The target is a HicB-like antitoxin domain-containing protein from Gammaproteobacteria.

Target sequence: MFEYALEIHKEPGSFWLSCAEIPEMHAAGETLDEALDSALDSIETALSIYVDDRRAIPTGGGKRAAGHAVLRLPALTAAKIALWNTLLESGVSKAELARRLDVNRPQVDRLVDFLHHSKIENVERALQQLGRRISLSVEKMEAA

Starting minibinder sequence: NKRIERMKKLIKAAKEILKNYKDEAAKKTGETLEELEEALEEYEKREDDDDDDDKKLKRLEKYLESLIKFIANVQKDDKLEKALKEFKKEQ

Structure prediction before any mutation:
Amino acid sequence: MFEYALEIHKEPGSFWLSCAEIPEMHAAGETLDEALDSALDSIETALSIYVDDRRAIPTGGGKRAAGHAVLRLPALTAAKIALWNTLLESGVSKAELARRLDVNRPQVDRLVDFLHHSKIENVERALQQLGRRISLSVEKMEAA
Amino acid sequence: NKRIERMKKLIKAAKEILKNYKDEAAKKTGETLEELEEALEEYEKREDDDDDDDKKLKRLEKYLESLIKFIANVQKDDKLEKALKEFKKEQ
């Protein structure tokens, strides 16, 4: 599960959040809820740096400690992280993946672009070409 | 590169404003701005003029905007907000 522990920092009149696993992510707001909404927006810009620098994206353990919140990633974002890390691990180039999918290179670029809204089924097909399958579960929010 | 120069101007302005702050958020932001400036200098040294670099710079620009918005919010600083608004107007 792709989740990150966020450290909560209280300031006069604001909250800001930091992520030890993704230090490039920064978020703030007048309330904790606003800061968490900001974190969802900022995580994608932070993750895009990893892809552009050809770095593996840490996948967090979901560890929770006192004074921490949890950032649960959108399903599409999590799928793109898995795709990028799988590409890196396998050594398959974007050009080779494009050939396997019978698409052009820009279409593959978009699948690992966190600032682009891809269709989840296209990310799924790319993962399948790399020997991976997405598995989903749905939980009640009040239990989380 | 005009995008790089615009970004460097914003970074330098933000670093100057952040000299007035000693808290952890300002220190971390200052360090991140320095790393970003170094990254931009590396893009300037590369003589490859391809579409990949332009797209990477656009993503880095969005990150910079997010970072300045973050620290302006934490510090409640009008100068940082103004600098960000001017940066966005310059396209």

All structures and binding outcomes here are computed predictions, not experimental measurements.

The first candidate applies E24D/F70W/K76R to the starting design, which serves as the template. The binder's Glu24 rests on target Trp16, its Phe70 covers target Trp16, His26, Ala27 and Ala28, and its Lys76 grazes target Gly13, Ser14 and Glu30. Predicted affinity falls sharply. The candidate cannot be placed reliably on the target, so crowding by the larger ring at 70 is only a guess.

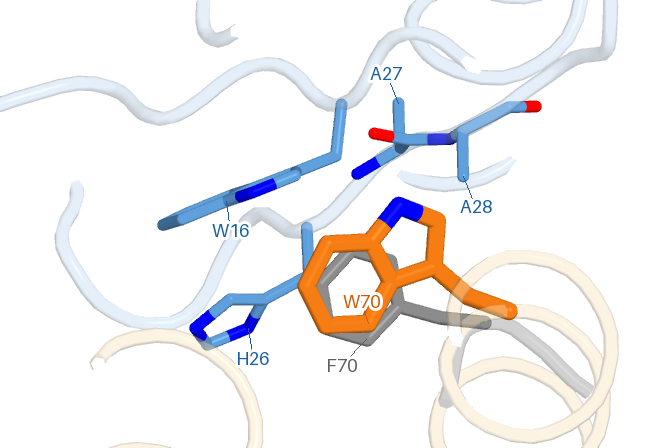
F70W laid onto the template's pose by target Trp16, His26, Ala27 and Ala28, with the old side chain gray, the new one orange and target residues blue. Here and below, any dashes link polar atoms that lie close in one sampled model; the text follows the consensus of the predictions, so the two can differ.

In A25M/K56L/S66D/V74N, the binder's Ala25 and Val74 start out against target Trp16, its Lys56 against target Asp52, and its Ser66 at the edge of target Ser42 and Thr45. This candidate is predicted to bind far more weakly. Again no dependable pose emerges, though a polar amide at 74 may be a poor partner for the target's indole ring.

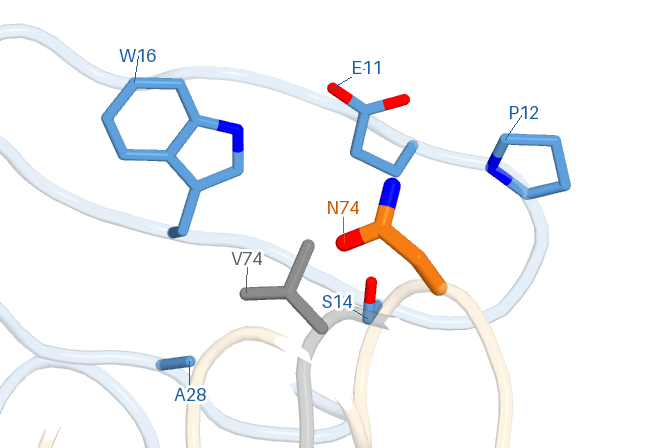
V74N laid onto the template's pose near target Ser14, Trp16 and Ala28.

K56I/R59I/S66T/V74A revisits binder Lys56, Ser66 and Val74 and adds Arg59, which forms salt bridges with target Asp52 and Asp113 and leans on target Leu115. The edits are predicted to diminish binding greatly. Binder Ile56, Ile59 and Thr66 touch target Asp52, Ser48 and Ser42, respectively, and binder Ala74 trades target Trp16 for a backbone hydrogen bond to target Ser14. Removing positive charge beside the target's aspartates is a likely cost.

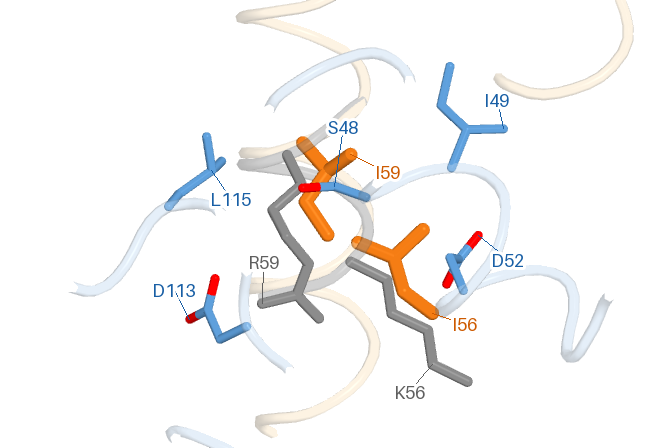
R59I and K56I beside target Ser48, Asp52, Asp113 and Leu115.

Next comes Y63W/S66Q/V74I. Binder Tyr63 hydrogen-bonds to the backbone of target Glu24 and lies against that residue and target Thr45, Ala46 and Ile49. Binder Ser66 only brushes the target, and binder Val74 touches target Trp16. Predicted affinity rises, and this candidate becomes the template. Binder Trp63 keeps the backbone bond, Gln66 reaches far enough to hydrogen-bond with target Asp41 and Thr45, and Ile74 spans target Trp16 and Ala28. The binder's unedited Lys28 also gains hydrogen bonds to target His26 and the backbone of target Pro23 and Met25. The benefit probably reflects these added contacts, though no single edit can be credited.

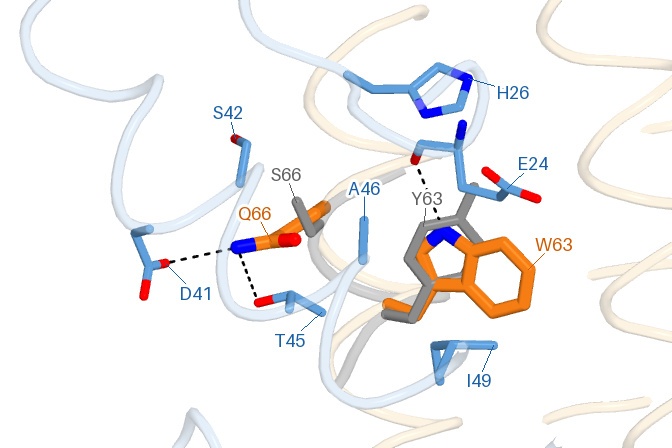
Y63W and S66Q among target Glu24, Asp41, Thr45 and Ile49.

E24K/R59P/F70L/I74L replaces the binder's salt-bridging Arg59 and its Glu24, Phe70 and Ile74, all neighbors of target Trp16. Predicted affinity drops steeply, and the candidate has no trustworthy pose. Proline cannot pair with an aspartate and tends to break helices, so placing it within the binder's third helix is a plausible cause.

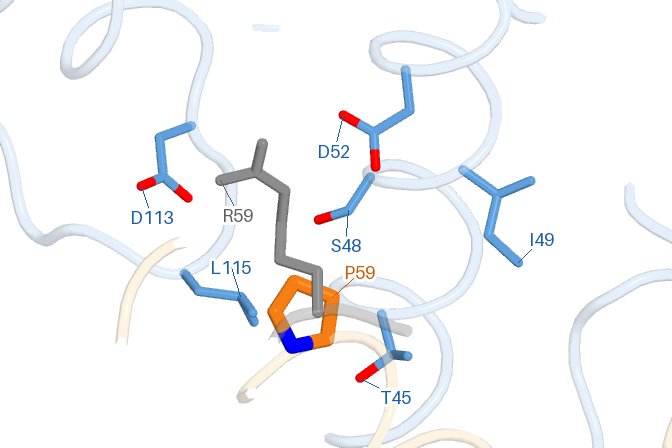
R59P near target Asp52, Asp113 and Leu115.

E24L/K28Y/E35Y alters the binder's second helix. Its Glu24 touches target Trp16, its Lys28 lies across target Trp16 and His26 while making its new hydrogen bonds, and its Glu35 sits near the like-charged target Glu24. The candidate is predicted to bind more weakly. Binder Leu24 stays on target Trp16, and binder Tyr35 bonds to target Asp53. Binder Tyr28 keeps the backbone bonds but not the bond to target His26, and binder Lys62 loses its salt bridge with target Asp41. These polar losses may outweigh the gain.

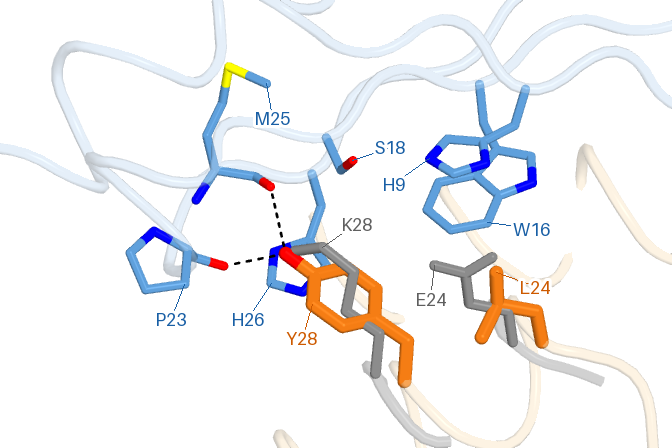
K28Y and E24L by target Trp16, Pro23, Met25 and His26.

A25G/E35I/K62R changes binder Ala25 on target Trp16, binder Glu35 near target Glu24, and binder Lys62, which pairs with target Asp41 and touches target Thr45. A large fall in affinity is predicted. Binder Arg62 keeps the salt bridge and adds contacts with target Thr45 and Leu115, but binder Gly25 hardly reaches target Trp16 and Ile35 makes no lasting contact. Glycine removes a packing methyl group and may also loosen the helix.

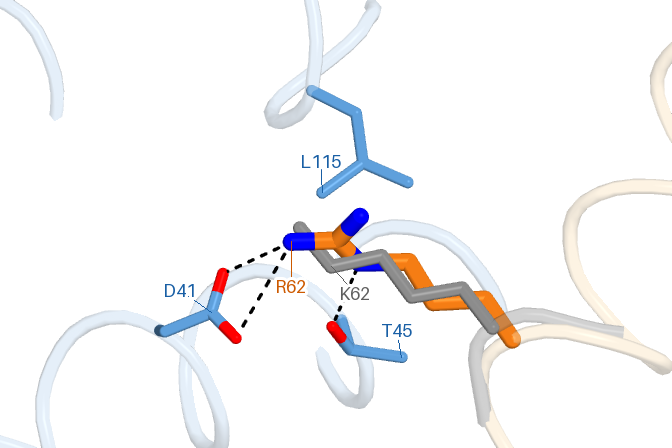
K62R with target Asp41, Thr45 and Leu115.

In E35Q/K56Y/F70W, the outgoing binder residues are Glu35 near target Glu24, Lys56 on target Asp52, and Phe70 over target Trp16 and His26 to Ala28. The combination is predicted to diminish binding severely. Binder Gln35 has no stable partner, and binder Tyr56 stays on target Asp52. Binder Trp70 keeps only target Trp16 and His26, while binder Glu24 and Ala25 come off target Trp16, suggesting that the bulkier ring pries the surfaces apart.

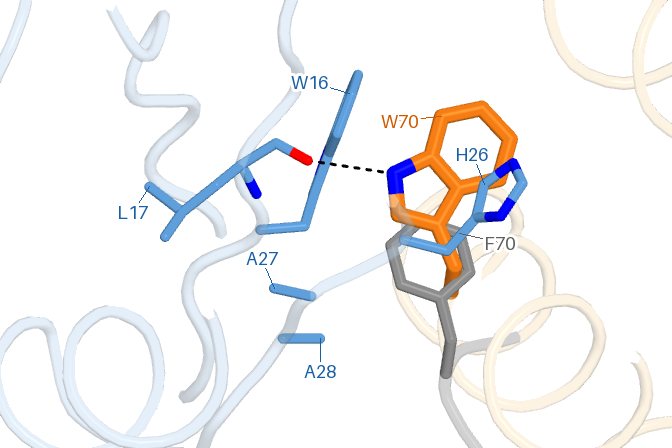
F70W against target Trp16, His26, Ala27 and Ala28.

A25I/K28R/K55E/I74M edits binder Ala25, Lys28 and Ile74, which surround target Trp16, and binder Lys55, which sits near the like-charged target Arg110. This candidate is predicted to bind much more weakly. Binder Ile25 still touches target Trp16, but binder Arg28 retains only the bond to target Pro23, and binder Met74 loses steady contact. Binder Glu55 now faces target Asp113, exchanging one repulsion for another. The thinner cover on target Trp16 and His26 probably contributes.

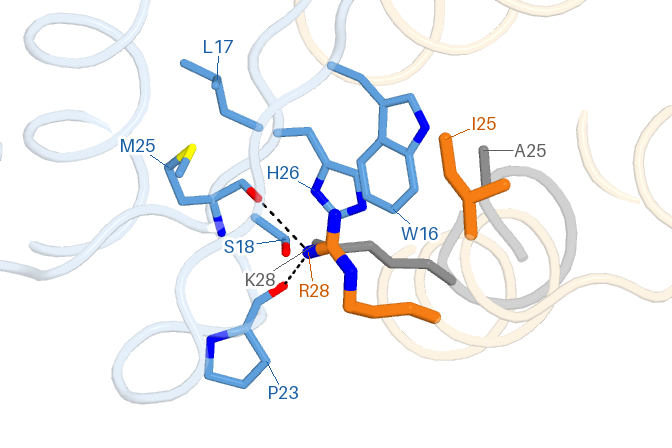
K28R and A25I around target Trp16, Pro23, Met25 and His26.

E35D/R59I/L60M shortens binder Glu35 near target Glu24, replaces binder Arg59 between target Asp52 and Asp113, and changes binder Leu60, which skims target Ile49. Predicted affinity plunges. Binder Asp35 and Met60 make no lasting contact, and binder Ile59 touches only target Ser48. Binder Lys55 picks up a salt bridge to target Asp113, but this apparently cannot make up for the arginine and for hydrogen bonds lost at target Met25 and His26.

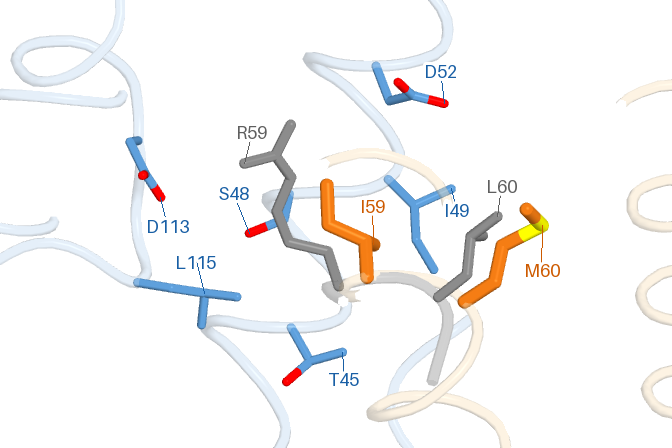
R59I and L60M near target Ser48, Ile49, Asp52 and Asp113.

E35Q/F70S/N73I/E86D involves binder Glu35 near target Glu24, binder Phe70 over target Trp16 and His26 to Ala28, binder Asn73 on target Gly29, and binder Glu86, which has no regular partner. The set is predicted to boost binding and is carried forward as the template. Binder Ser70 hydrogen-bonds to the backbone of target His26, and binder Ile73 covers target Ala28 and Gly29. The neutral binder Gln35 just brushes target Glu24 and Arg55, while binder Asp86 stays clear. A small hydroxyl may suit the exposed strand backbone, with isoleucine taking over some of the ring's packing, but the edits' shares cannot be separated.

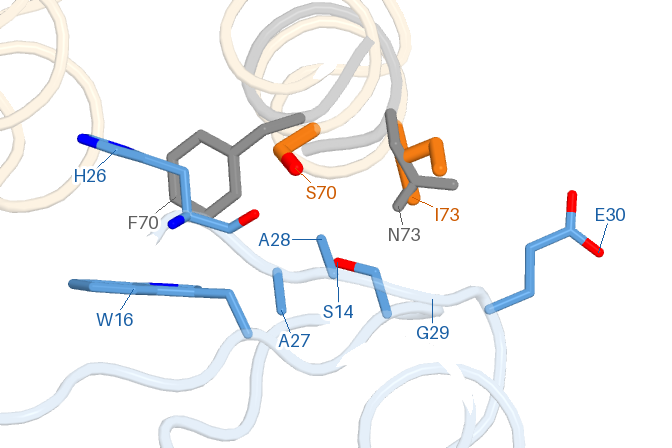
F70S and N73I along target His26, Ala27, Ala28 and Gly29.

E24L/T29Q/K56I changes binder Glu24 on target Trp16, binder Thr29 at the fringe of target His26, and binder Lys56 on target Asp52. Predicted affinity falls. Binder Leu24 and Ile56 keep the same partners, and Gln29 finds none. Binder Lys28 and Ser70 lose their backbone bonds to target Pro23 and His26, respectively, so the cost may be indirect.

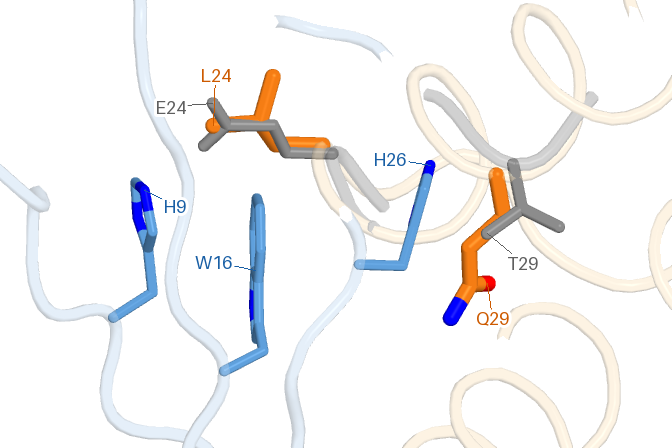
E24L and T29Q near target His9, Trp16 and His26.

E24W/R59Y/W63M replaces binder Glu24 on target Trp16, the salt-bridging binder Arg59, and binder Trp63, which bonds to the backbone of target Glu24. Binding is predicted to be far weaker. Binder Trp24 scarcely meets target Trp16. Binder Tyr59 lies on target Ser48, Ile49 and Asp52 and hydrogen-bonds to the aspartate, while binder Met63 keeps the packing without the backbone bond. Packing seems a poor substitute for the lost charge and ring donor.

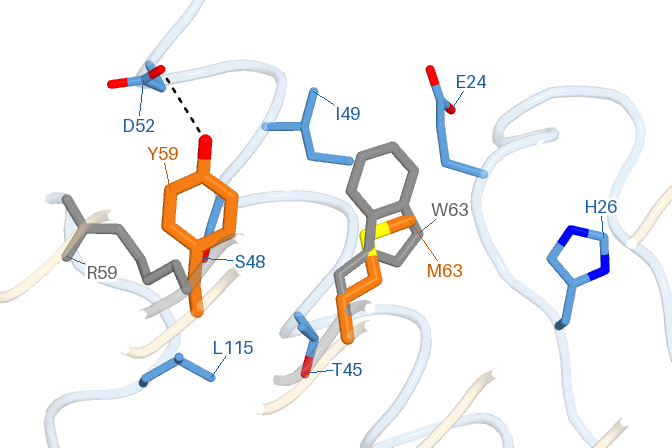
R59Y and W63M with target Glu24, Thr45, Ser48, Ile49 and Asp52.

With E24F/K56I/I73M, the binder gives up Glu24 on target Trp16, Lys56 on target Asp52, and Ile73 on target Ala28 and Gly29. The edits are predicted to diminish binding sharply. Binder Phe24 adds target His9, Met73 adds target Trp16, and Ile56 stays on target Asp52. Binder Lys28 and Lys76 lose some packing, and binder Asp23 nears the like-charged target Glu11, but the contacts do not clearly explain so large a drop.

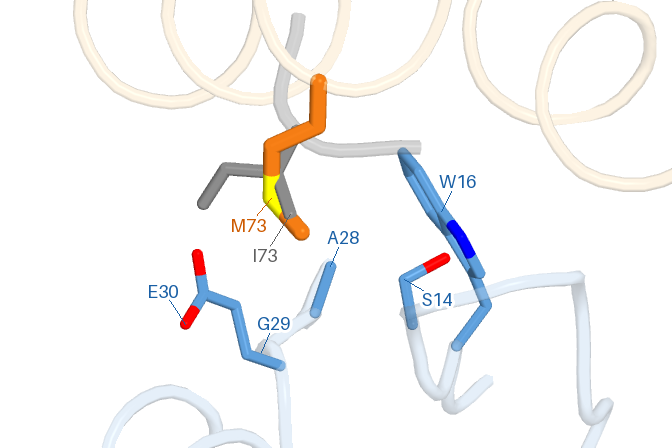
I73M beside target Trp16, Ala28 and Gly29.

L60T/Q66F/L67I/S70D runs along the binder's third helix. Its Leu60 skims target Ile49, its Gln66 bonds to target Asp41 and Thr45, and its Leu67 and Ser70 meet target His26. Predicted affinity falls a long way. Binder Thr60 loses contact, Ile67 stays on target His26, and Asp70 bonds to the backbone of target Ala27. Binder Phe66 covers target Asp41, Ser42 and Thr45 without hydrogen bonds, and binder Lys62 loses its salt bridge. Leaving target Asp41 without these polar partners is probably costly.

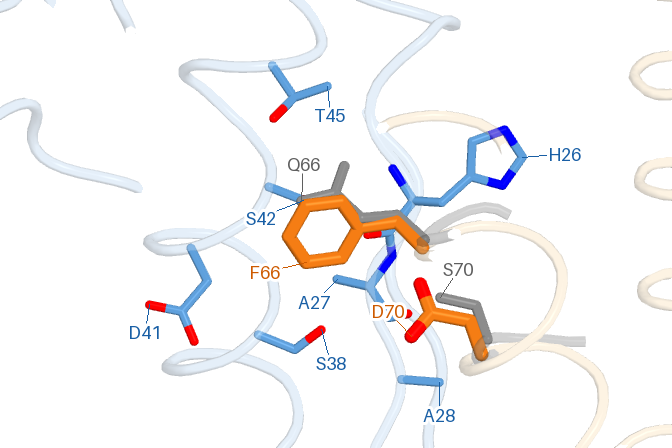
Q66F and S70D by target His26, Ala27, Asp41 and Thr45.

A25I/K28Q/T32Q edits binder Ala25 on target Trp16, binder Lys28 with its bonds to target Pro23 and Met25, and binder Thr32, which hydrogen-bonds to target His26. The candidate is predicted to bind more weakly. Binder Ile25 and Gln32 keep the old contacts, and Gln32 adds a bond to target Pro23. Binder Gln28 holds only target Pro23, probably because it is too short to both cover the target's rings and reach its backbone as lysine does.

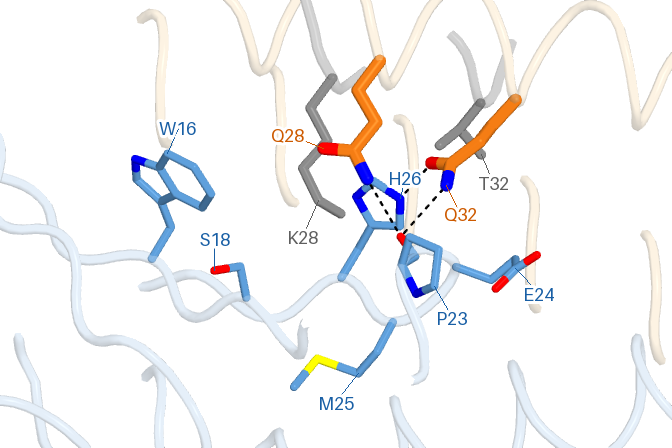
K28Q and T32Q near target Trp16, Pro23, Met25 and His26.

K28E/Q35L/D52N/W63L changes the binder's backbone-bonding Lys28 and Trp63, its Gln35 at the edge of target Glu24 and Arg55, and its Asp52 near the like-charged target Asp109. A steep decline in affinity is predicted. Binder Glu28 touches only target Trp16, Leu63 only target Thr45 and Ile49, and Leu35 and Asn52 have no steady partners. Losing the donors to the backbone of target Pro23, Glu24 and Met25 likely outweighs any relief from charge repulsion.

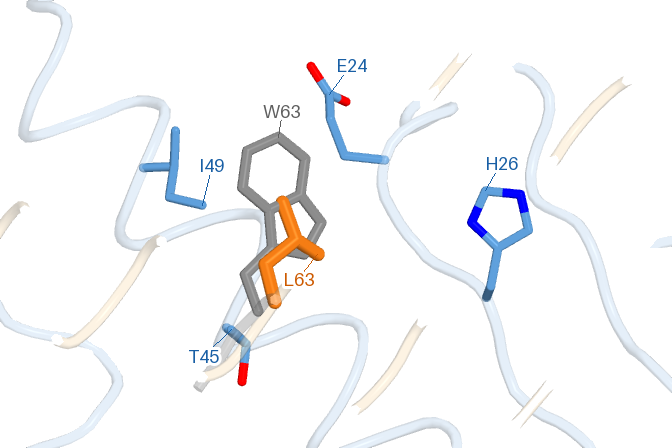
W63L near target Glu24, Thr45 and Ile49.

The best design overall combines Y63W/S66Q/V74I with E35Q/F70S/N73I/E86D. It has a confidently modelled interface and is predicted to bind more tightly than the start.

Final sequence: NKRIERMKKLIKAAKEILKNYKDEAAKKTGETLEQLEEALEEYEKREDDDDDDDKKLKRLEKWLEQLIKSIAIIQKDDKLEKALKDFKKEQ

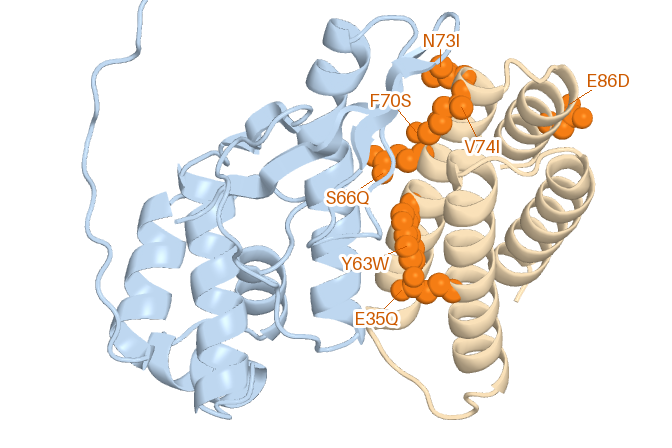
The whole final complex, with the target pale blue, the binder pale orange and side chains that differ from the start as orange spheres.

The predictions favor a binder that offers hydrogen bonds to the target's backbone from Pro23 to His26, through a long lysine at 28, a tryptophan at 63 and a small serine at 70. Binder Thr32 and Leu67 hold target His26, while binder Glu24, Ala25, Ile73 and Ile74 cover target Trp16, Ala28 and Gly29. The target's acidic residues call for charged or polar partners: binder Arg59 for target Asp52 and Asp113, with binder Lys56 alongside, and binder Lys62 and Gln66 for target Asp41.

Because the edits come in groups, single-position lessons remain inferences. The predictions argue against replacing binder Lys28 or Arg59, putting hydrophobic residues at 24 or 56, using tryptophan at 70, removing the donors at 63 or 66, and placing glycine or proline in the contact helices.